# Minibinder variants against an archaeal HEPN domain-containing protein

Target, a HEPN domain-containing protein from Archaea: MDWRECYKKGFVKEISWDKGKFTSFLEIKESKIEAAEVLPEKFYYSKITLLYDALRILLEIIALKNGYKIYNHECYTAFLKEILNLSREADEFDKIRKIRNSINYYGKKISIEEGKLVIKKIKELIKRFENFIEI

Starting binder: SRNLDRAFEAFANGDEEAFKRYADQISPDALEELLADLAAAYPGDDAIKQAAEQFKGQSPEEKTEDKLFVIEVLRIMIKLHQ

Predicted structure:
Amino acid sequence: MDWRECYKKGFVKEISWDKGKFTSFLEIKESKIEAAEVLPEKFYYSKITLLYDALRILLEIIALKNGYKIYNHECYTAFLKEILNLSREADEFDKIRKIRNSINYYGKKISIEEGKLVIKKIKELIKRFENFIEI
Amino acid sequence: SRNLDRAFEAFANGDEEAFKRYADQISPDALEELLADLAAAYPGDDAIKQAAEQFKGQSPEEKTEDKLFVIEVLRIMIKLHQ
Repeated sequence: MDWRECYKKGFVKEISWDKGKFTSFLEIKESKIEAAEVLPEKFYYSKITLLYDALRILLEIIALKNGYKIYNHECYTAFLKEILNLSREADEFDKIRKIRNSINYYGKKISIEEGKLVIKKIKELIKRFENFIEI
Repeated sequence: SRNLDRAFEAFANGDEEAFKRYADQISPDALEELLADLAAAYPGDDAIKQAAEQFKGQSPEEKTEDKLFVIEVLRIMIKLHQ
């Protein structure tokens, strides 16, 4: 789904800057990362869920800074690719989104070693977006 | 147990200090029950649901080793449900 289709389907709305939302989203993102770091590696499904939530909130912060509210996770891929011209990061986010959906909604089982790799990839992407937008 | 019920109430009320106080005193089996109760009370929180399922699958020794880490995560998550 491209950006134009996301917009037409109502998955994107234009919003004003809101410092209170920015501060709140940042706090929630940091709490989810903190919770994930406390959990032992054997809880990798929960760690993946927490870290993915943090990544999505970080993208929500980026969208807010660009004047958008995005209601659909697939449409963050279009936002990154078409609005921010970040095609590599968009493709990486899309892969992570699909893995998280497979685990949480389609019952996919993965090994702890696969879980560690997914966690590492999510953390790398979080760091990249934080550095890119000076958070 | 009485501490289980009080830990659950403290979580629901956003009382981090009371939650920690009561939850630290429950057995690993009671923590498994607390996690199941919280997962049922907050069905939109996939992280609690996953933690409950993964803790349930642990050996008794692992549950004992992991108890305080799980309690600390739940304490952090109290803020997220206020």

All structures were computed, and every statement about binding is a prediction from a modeled interface rather than a measurement.

## M77->V

With M77->V, the design was expected to be a stronger binder than the start, and it became the working design. M77, in the binder's fifth helix, had only grazed target L50, and valine made no lasting contact. The benefit may have been indirect: among other shifts, binder Q50 gained a hydrogen bond to target T49, and binder A51 settled against target F43.

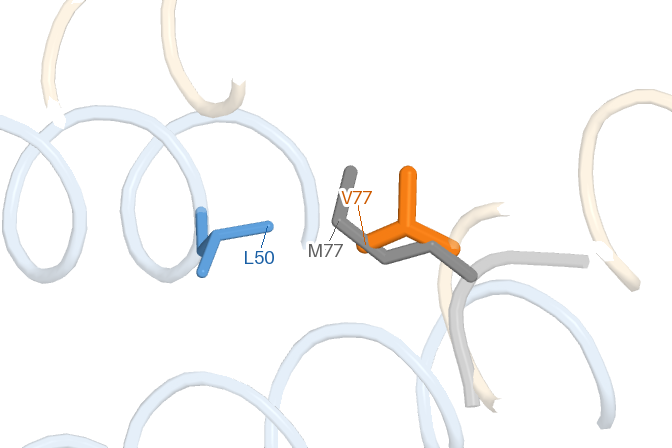
M77->V beside target L50, with the old side chain in gray, the new one in orange and the target in blue. These views use one predicted model apiece and draw its polar contacts as dashes; the description keeps to bonds found in a majority of the models.

## F69->Y

F69->Y gave a weaker predicted binder and was set aside. Either ring at this fifth-helix position lay against target V38 and P40. Binder D66 lost touch with target P40 while binder R75 gained a salt bridge to target E34, a trade that did not clearly explain the decline.

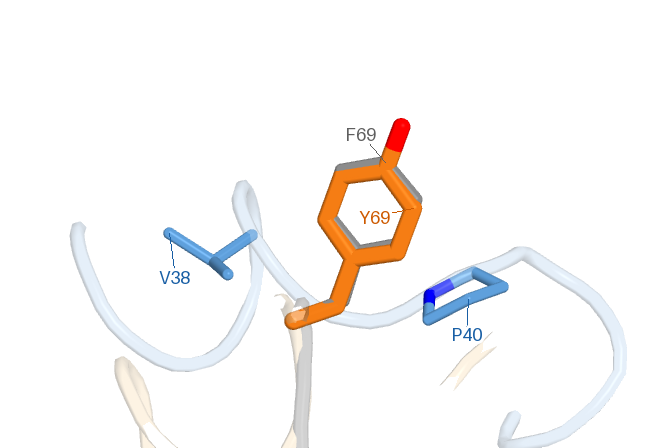
F69->Y with target V38 and P40.

## F55->M

A far weaker binder was expected from F55->M, which was dropped. F55, in the binder's fourth helix, had rested against target F43, and the methionine design could not be placed reliably on the target. A flexible chain was probably a poor substitute for a flat ring beside another aromatic residue.

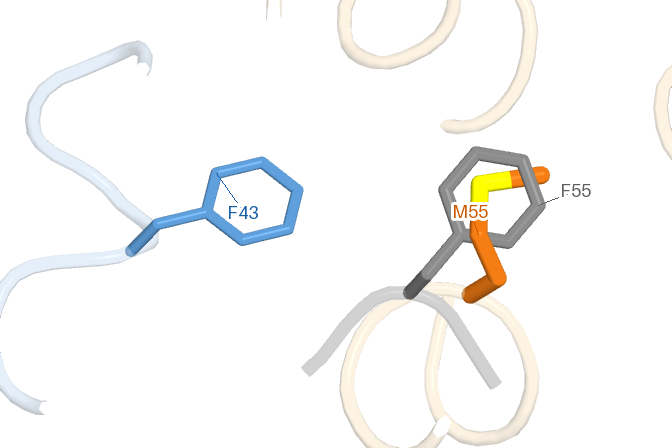
F55->M laid onto the earlier design's pose, beside target F43.

## F69->Y/V73->F

The pair F69->Y/V73->F was expected to make a stronger binder, and both mutations entered the working design. In the fifth helix, V73 had touched target A35, V38 and L39; the larger phenylalanine kept L39 and reached L50. Binder Y69 held target P40 but left V38. Since F69->Y alone had been unfavorable, the gain likely came from F73 filling more of this hydrophobic patch.

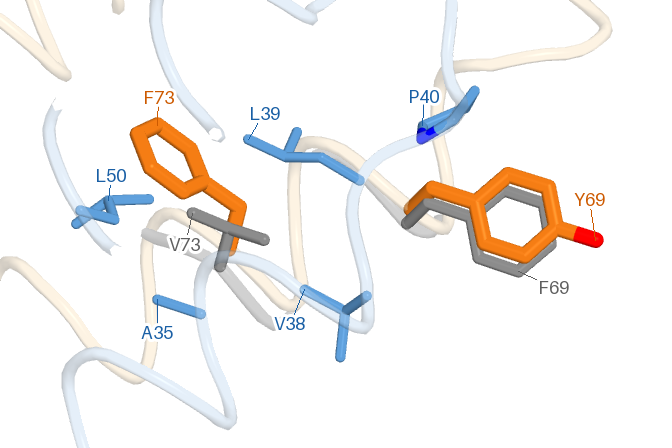
F69->Y/V73->F with target A35, V38, L39, P40 and L50.

## L80->I

L80->I left predicted binding about the same and was not kept. Near the end of the binder's fifth helix, leucine had contacted target I28, S31 and K32. Isoleucine lost I28 but retained the others, suggesting that a similar hydrophobic side chain sufficed here.

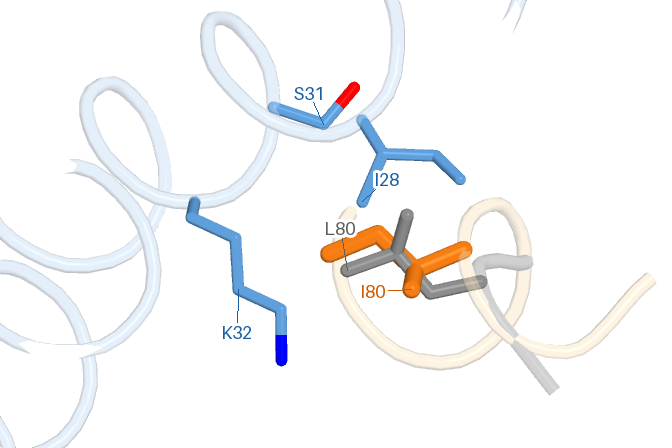
L80->I with target I28, S31 and K32.

## Q50->Y

The Q50->Y design was expected to be a comparable binder, so the working design stood. From the fourth helix, Q50 had lain against target Y45 and S46 and hydrogen-bonded to T49 and N104. Tyrosine preserved all but the T49 bond, its ring and hydroxyl apparently doing much the same job.

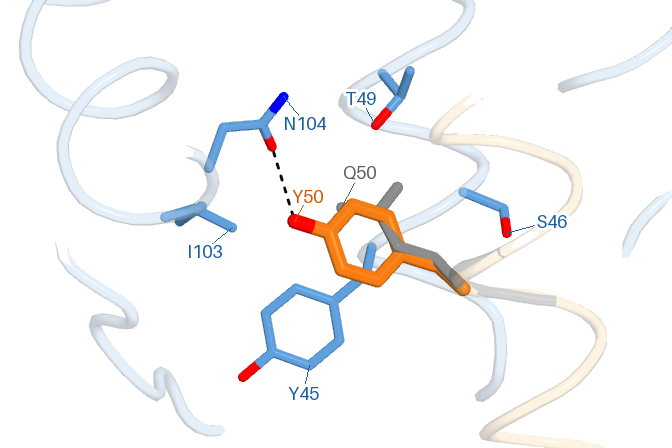
Q50->Y with target Y45, S46, T49, I103 and N104.

## Q58->W

Q58->W was predicted to yield a much weaker binder and was discarded. Q58, in a binder loop, had only brushed target K42 and F43, whereas tryptophan pressed against K42. Binder Q54 shifted its contacts, and binder D46 lost a hydrogen bond to target N104. The bulky ring may have disturbed how the fourth helix sat.

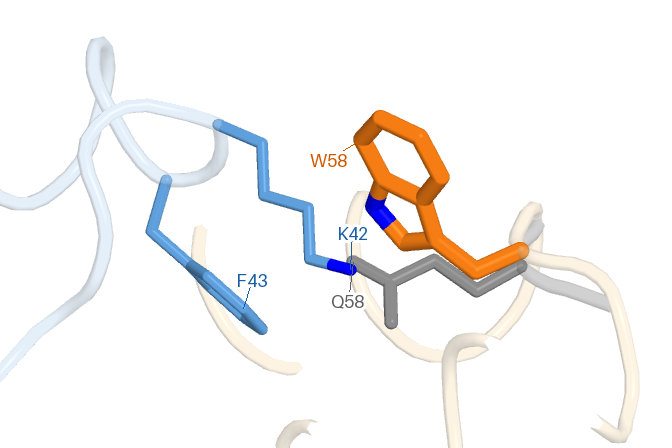
Q58->W with target K42 and F43.

## Q50->R/F55->R

Together, Q50->R/F55->R made a far weaker predicted binder, and neither was kept. No dependable complex emerged to show what became of Q50's hydrogen bonds to target T49 and N104, or F55's contact with target F43. Losing the ring at position 55 was a plausible cause, as with methionine, but neither arginine was tested alone.

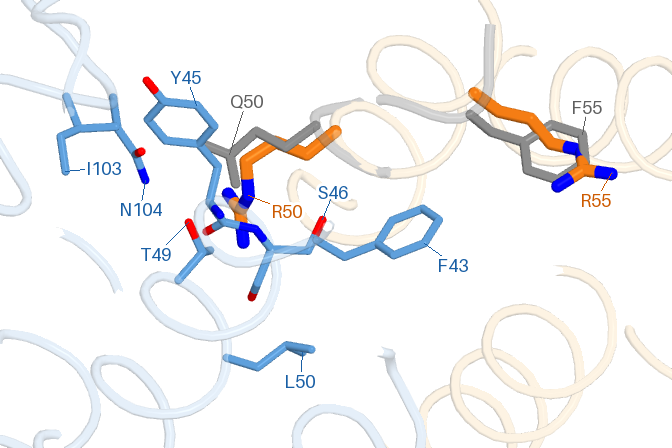
Q50->R/F55->R laid onto the earlier design's pose, near target F43, Y45, S46, T49 and N104.

## F73->N/R75->K

The design carrying F73->N/R75->K was expected to be a much weaker binder and went no further. Binder F73 had contacted target L39 and L50, and binder R75 had paired with target E34; the new design's placement was uncertain. Because lysine preserves the charge, a polar asparagine facing the hydrophobic patch seemed the likelier problem, though the mutations were not separated.

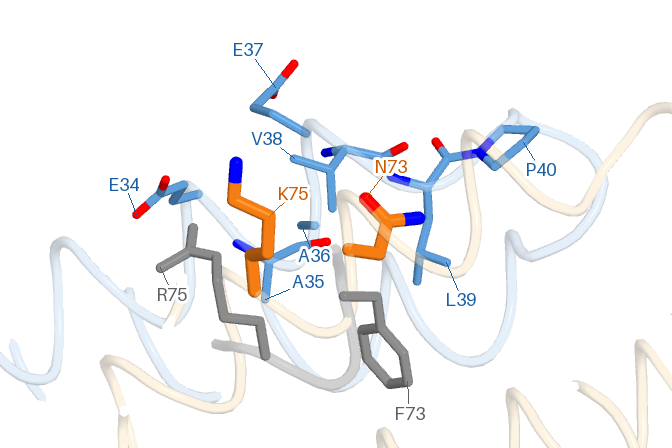
F73->N/R75->K laid onto the earlier design's pose, along target E34 through P40.

## A47->L

Predicted binding was essentially unchanged by A47->L, and alanine stayed. This fourth-helix residue had nestled against target S46, T49 and L50, with a backbone hydrogen bond to S46. Leucine retained only T49 and L50. New hydrogen bonds from binder Q54 to the target backbone at Y44 and Y45 may have compensated.

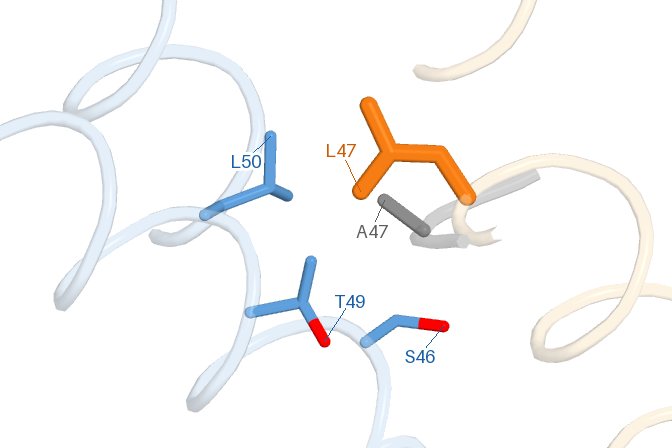
A47->L with target S46, T49 and L50.

## V77->A

V77->A was expected to give neither a stronger nor a weaker binder, and valine was retained. It had merely skimmed target A35 and L50, and alanine had no consistent partner, so trimming the side chain probably removed little of value.

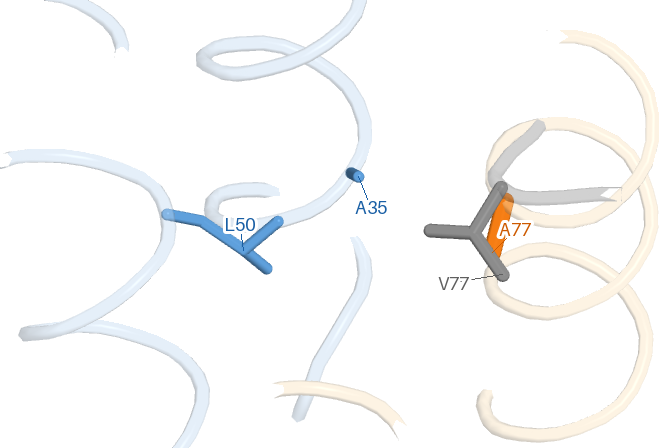
V77->A with target A35 and L50.

## Q50->N/I76->R

A binder of similar strength was predicted for Q50->N/I76->R, which was not carried forward. Asparagine preserved glutamine's contacts and added a hydrogen bond to the backbone of target Y45. In the fifth helix, I76 had covered target S31, E34, A35 and V38; arginine gave up S31 but formed a salt bridge with E34. Both mutations may have been neutral, or their effects may have canceled.

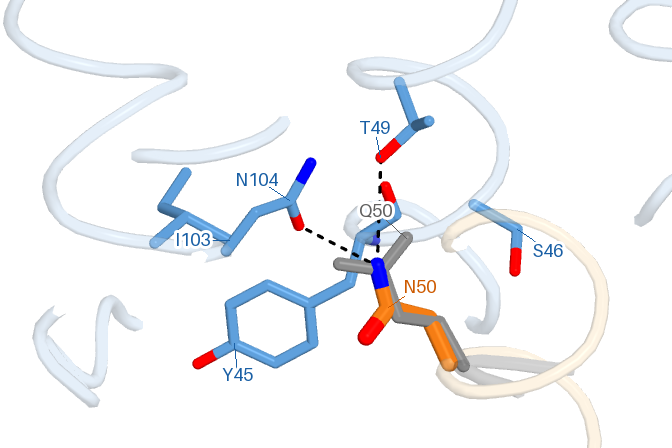
Q50->N with target Y45, S46, T49, I103 and N104.

## E72->K

E72->K produced a stronger predicted binder and joined the working design. Both side chains leaned on target V38 from the fifth helix. Binder F73 exchanged target L50 for A35, and binder R75 lost its salt bridge to target E34. These contacts did not explain the gain, although a positive charge might have suited the region around acidic target E34.

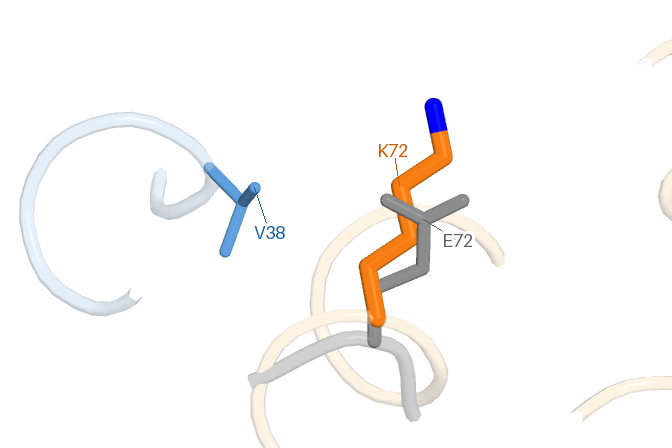
E72->K with target V38.

## A47->R/Q58->R

With A47->R/Q58->R, a far weaker binder was expected, and the pair was rejected. Binder A47 had sat against target T49 and L50, while binder Q58 had hardly reached target K42 and F43. The new design had no trustworthy bound arrangement. Crowding at position 47 or repulsion from target K42 could have contributed, but neither was isolated.

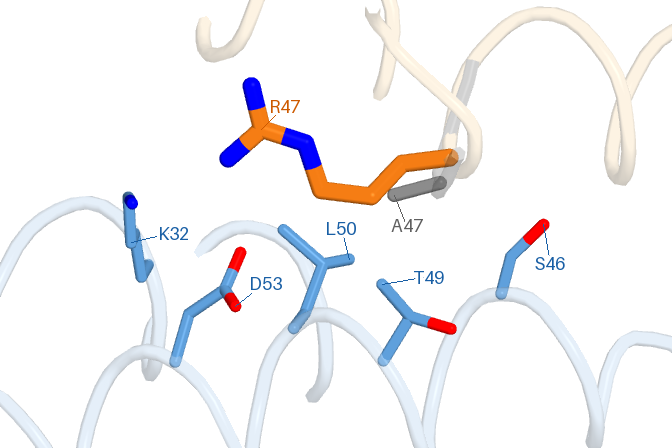
A47->R with target K32, S46, T49, L50 and D53.

## D46->W

D46->W made no appreciable difference to expected binding and was left out. Aspartate, in the binder's fourth helix, had touched target N104, and tryptophan extended to Y105 as well. Covering more of this patch seemed to offer little.

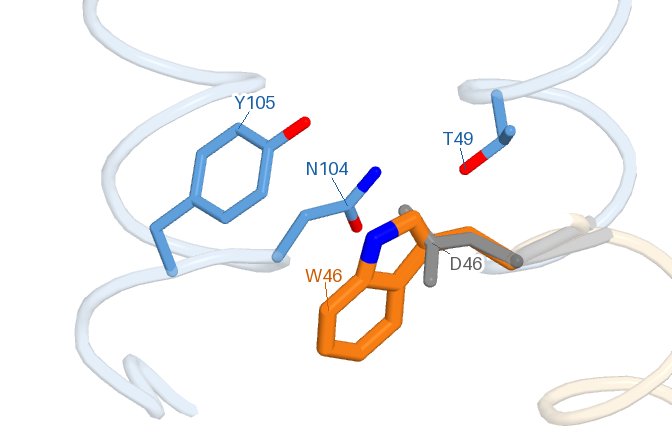
D46->W with target T49, N104 and Y105.

## F55->W

The F55->W design was predicted to bind about as well as the working design and did not replace it. Tryptophan met target F43 more lightly than phenylalanine had, while binder Q58 came into contact with that residue. This extra support, and keeping an aromatic ring, may explain why tryptophan was tolerated where methionine was not.

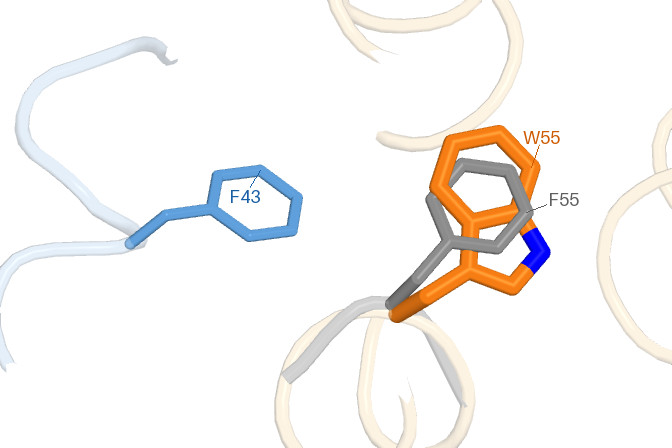
F55->W with target F43.

## A51->F/I76->F

A51->F/I76->F was expected to give a much weaker binder and was not adopted. In the fourth helix, F51 kept alanine's contacts with target F43 and S46 and added L39, while binder F76 lost target S31. Binder D46, A47 and Q50 each lost a contact, and binder D45 approached the like-charged target D53. Added bulk may have displaced the fourth helix, though neither mutation could be blamed alone.

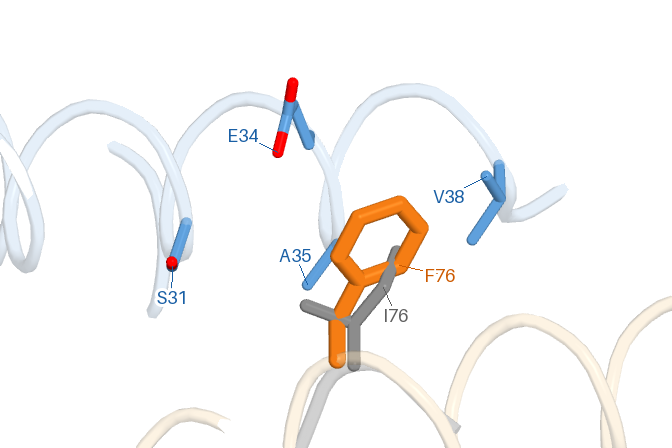
I76->F with target S31, E34, A35 and V38.

## M77->V/F69->Y/V73->F/E72->K

The best design overall carried M77->V/F69->Y/V73->F/E72->K. It was expected to be a far stronger binder than the start, and its interface was modeled with confidence.

Final binder: SRNLDRAFEAFANGDEEAFKRYADQISPDALEELLADLAAAYPGDDAIKQAAEQFKGQSPEEKTEDKLYVIKFLRIVIKLHQ

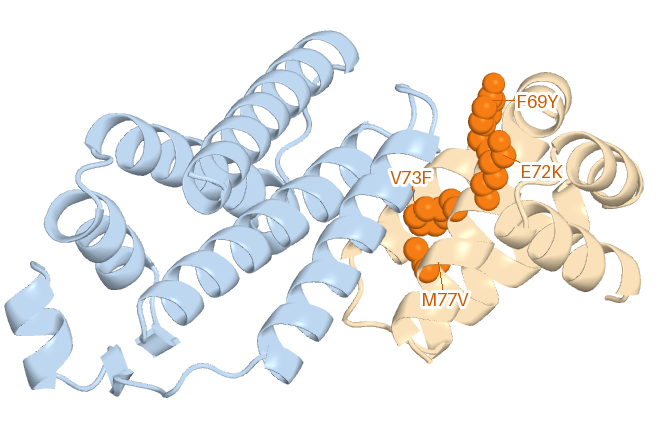
The final complex, with the target in pale blue, the binder in pale orange and side chains that differ from the start as orange spheres.

## What the predictions favored

The predictions favored hydrophobic cover for the target's helix and loop from I28 to F43. Binder F73 met target A35 and L39, with binder I76 and L80 continuing along the helix and Y69 resting on target P40. Binder A51, Q54, F55 and V70 surrounded target F43, and only aromatic residues held up at position 55.

Polar contacts completed the site. Binder E62 and D66 formed salt bridges with target K42, though neither was varied. Binder position 50 accommodated neutral side chains able to hydrogen-bond with target N104. Lysine was preferred to glutamate at binder position 72, and a small residue to methionine at 77.

The models argued against methionine at binder position 55 and tryptophan at 58. On the less direct evidence of paired mutations, they also discouraged a polar residue at 73, arginines at 47/58 or 50/55, and large rings at 51/76.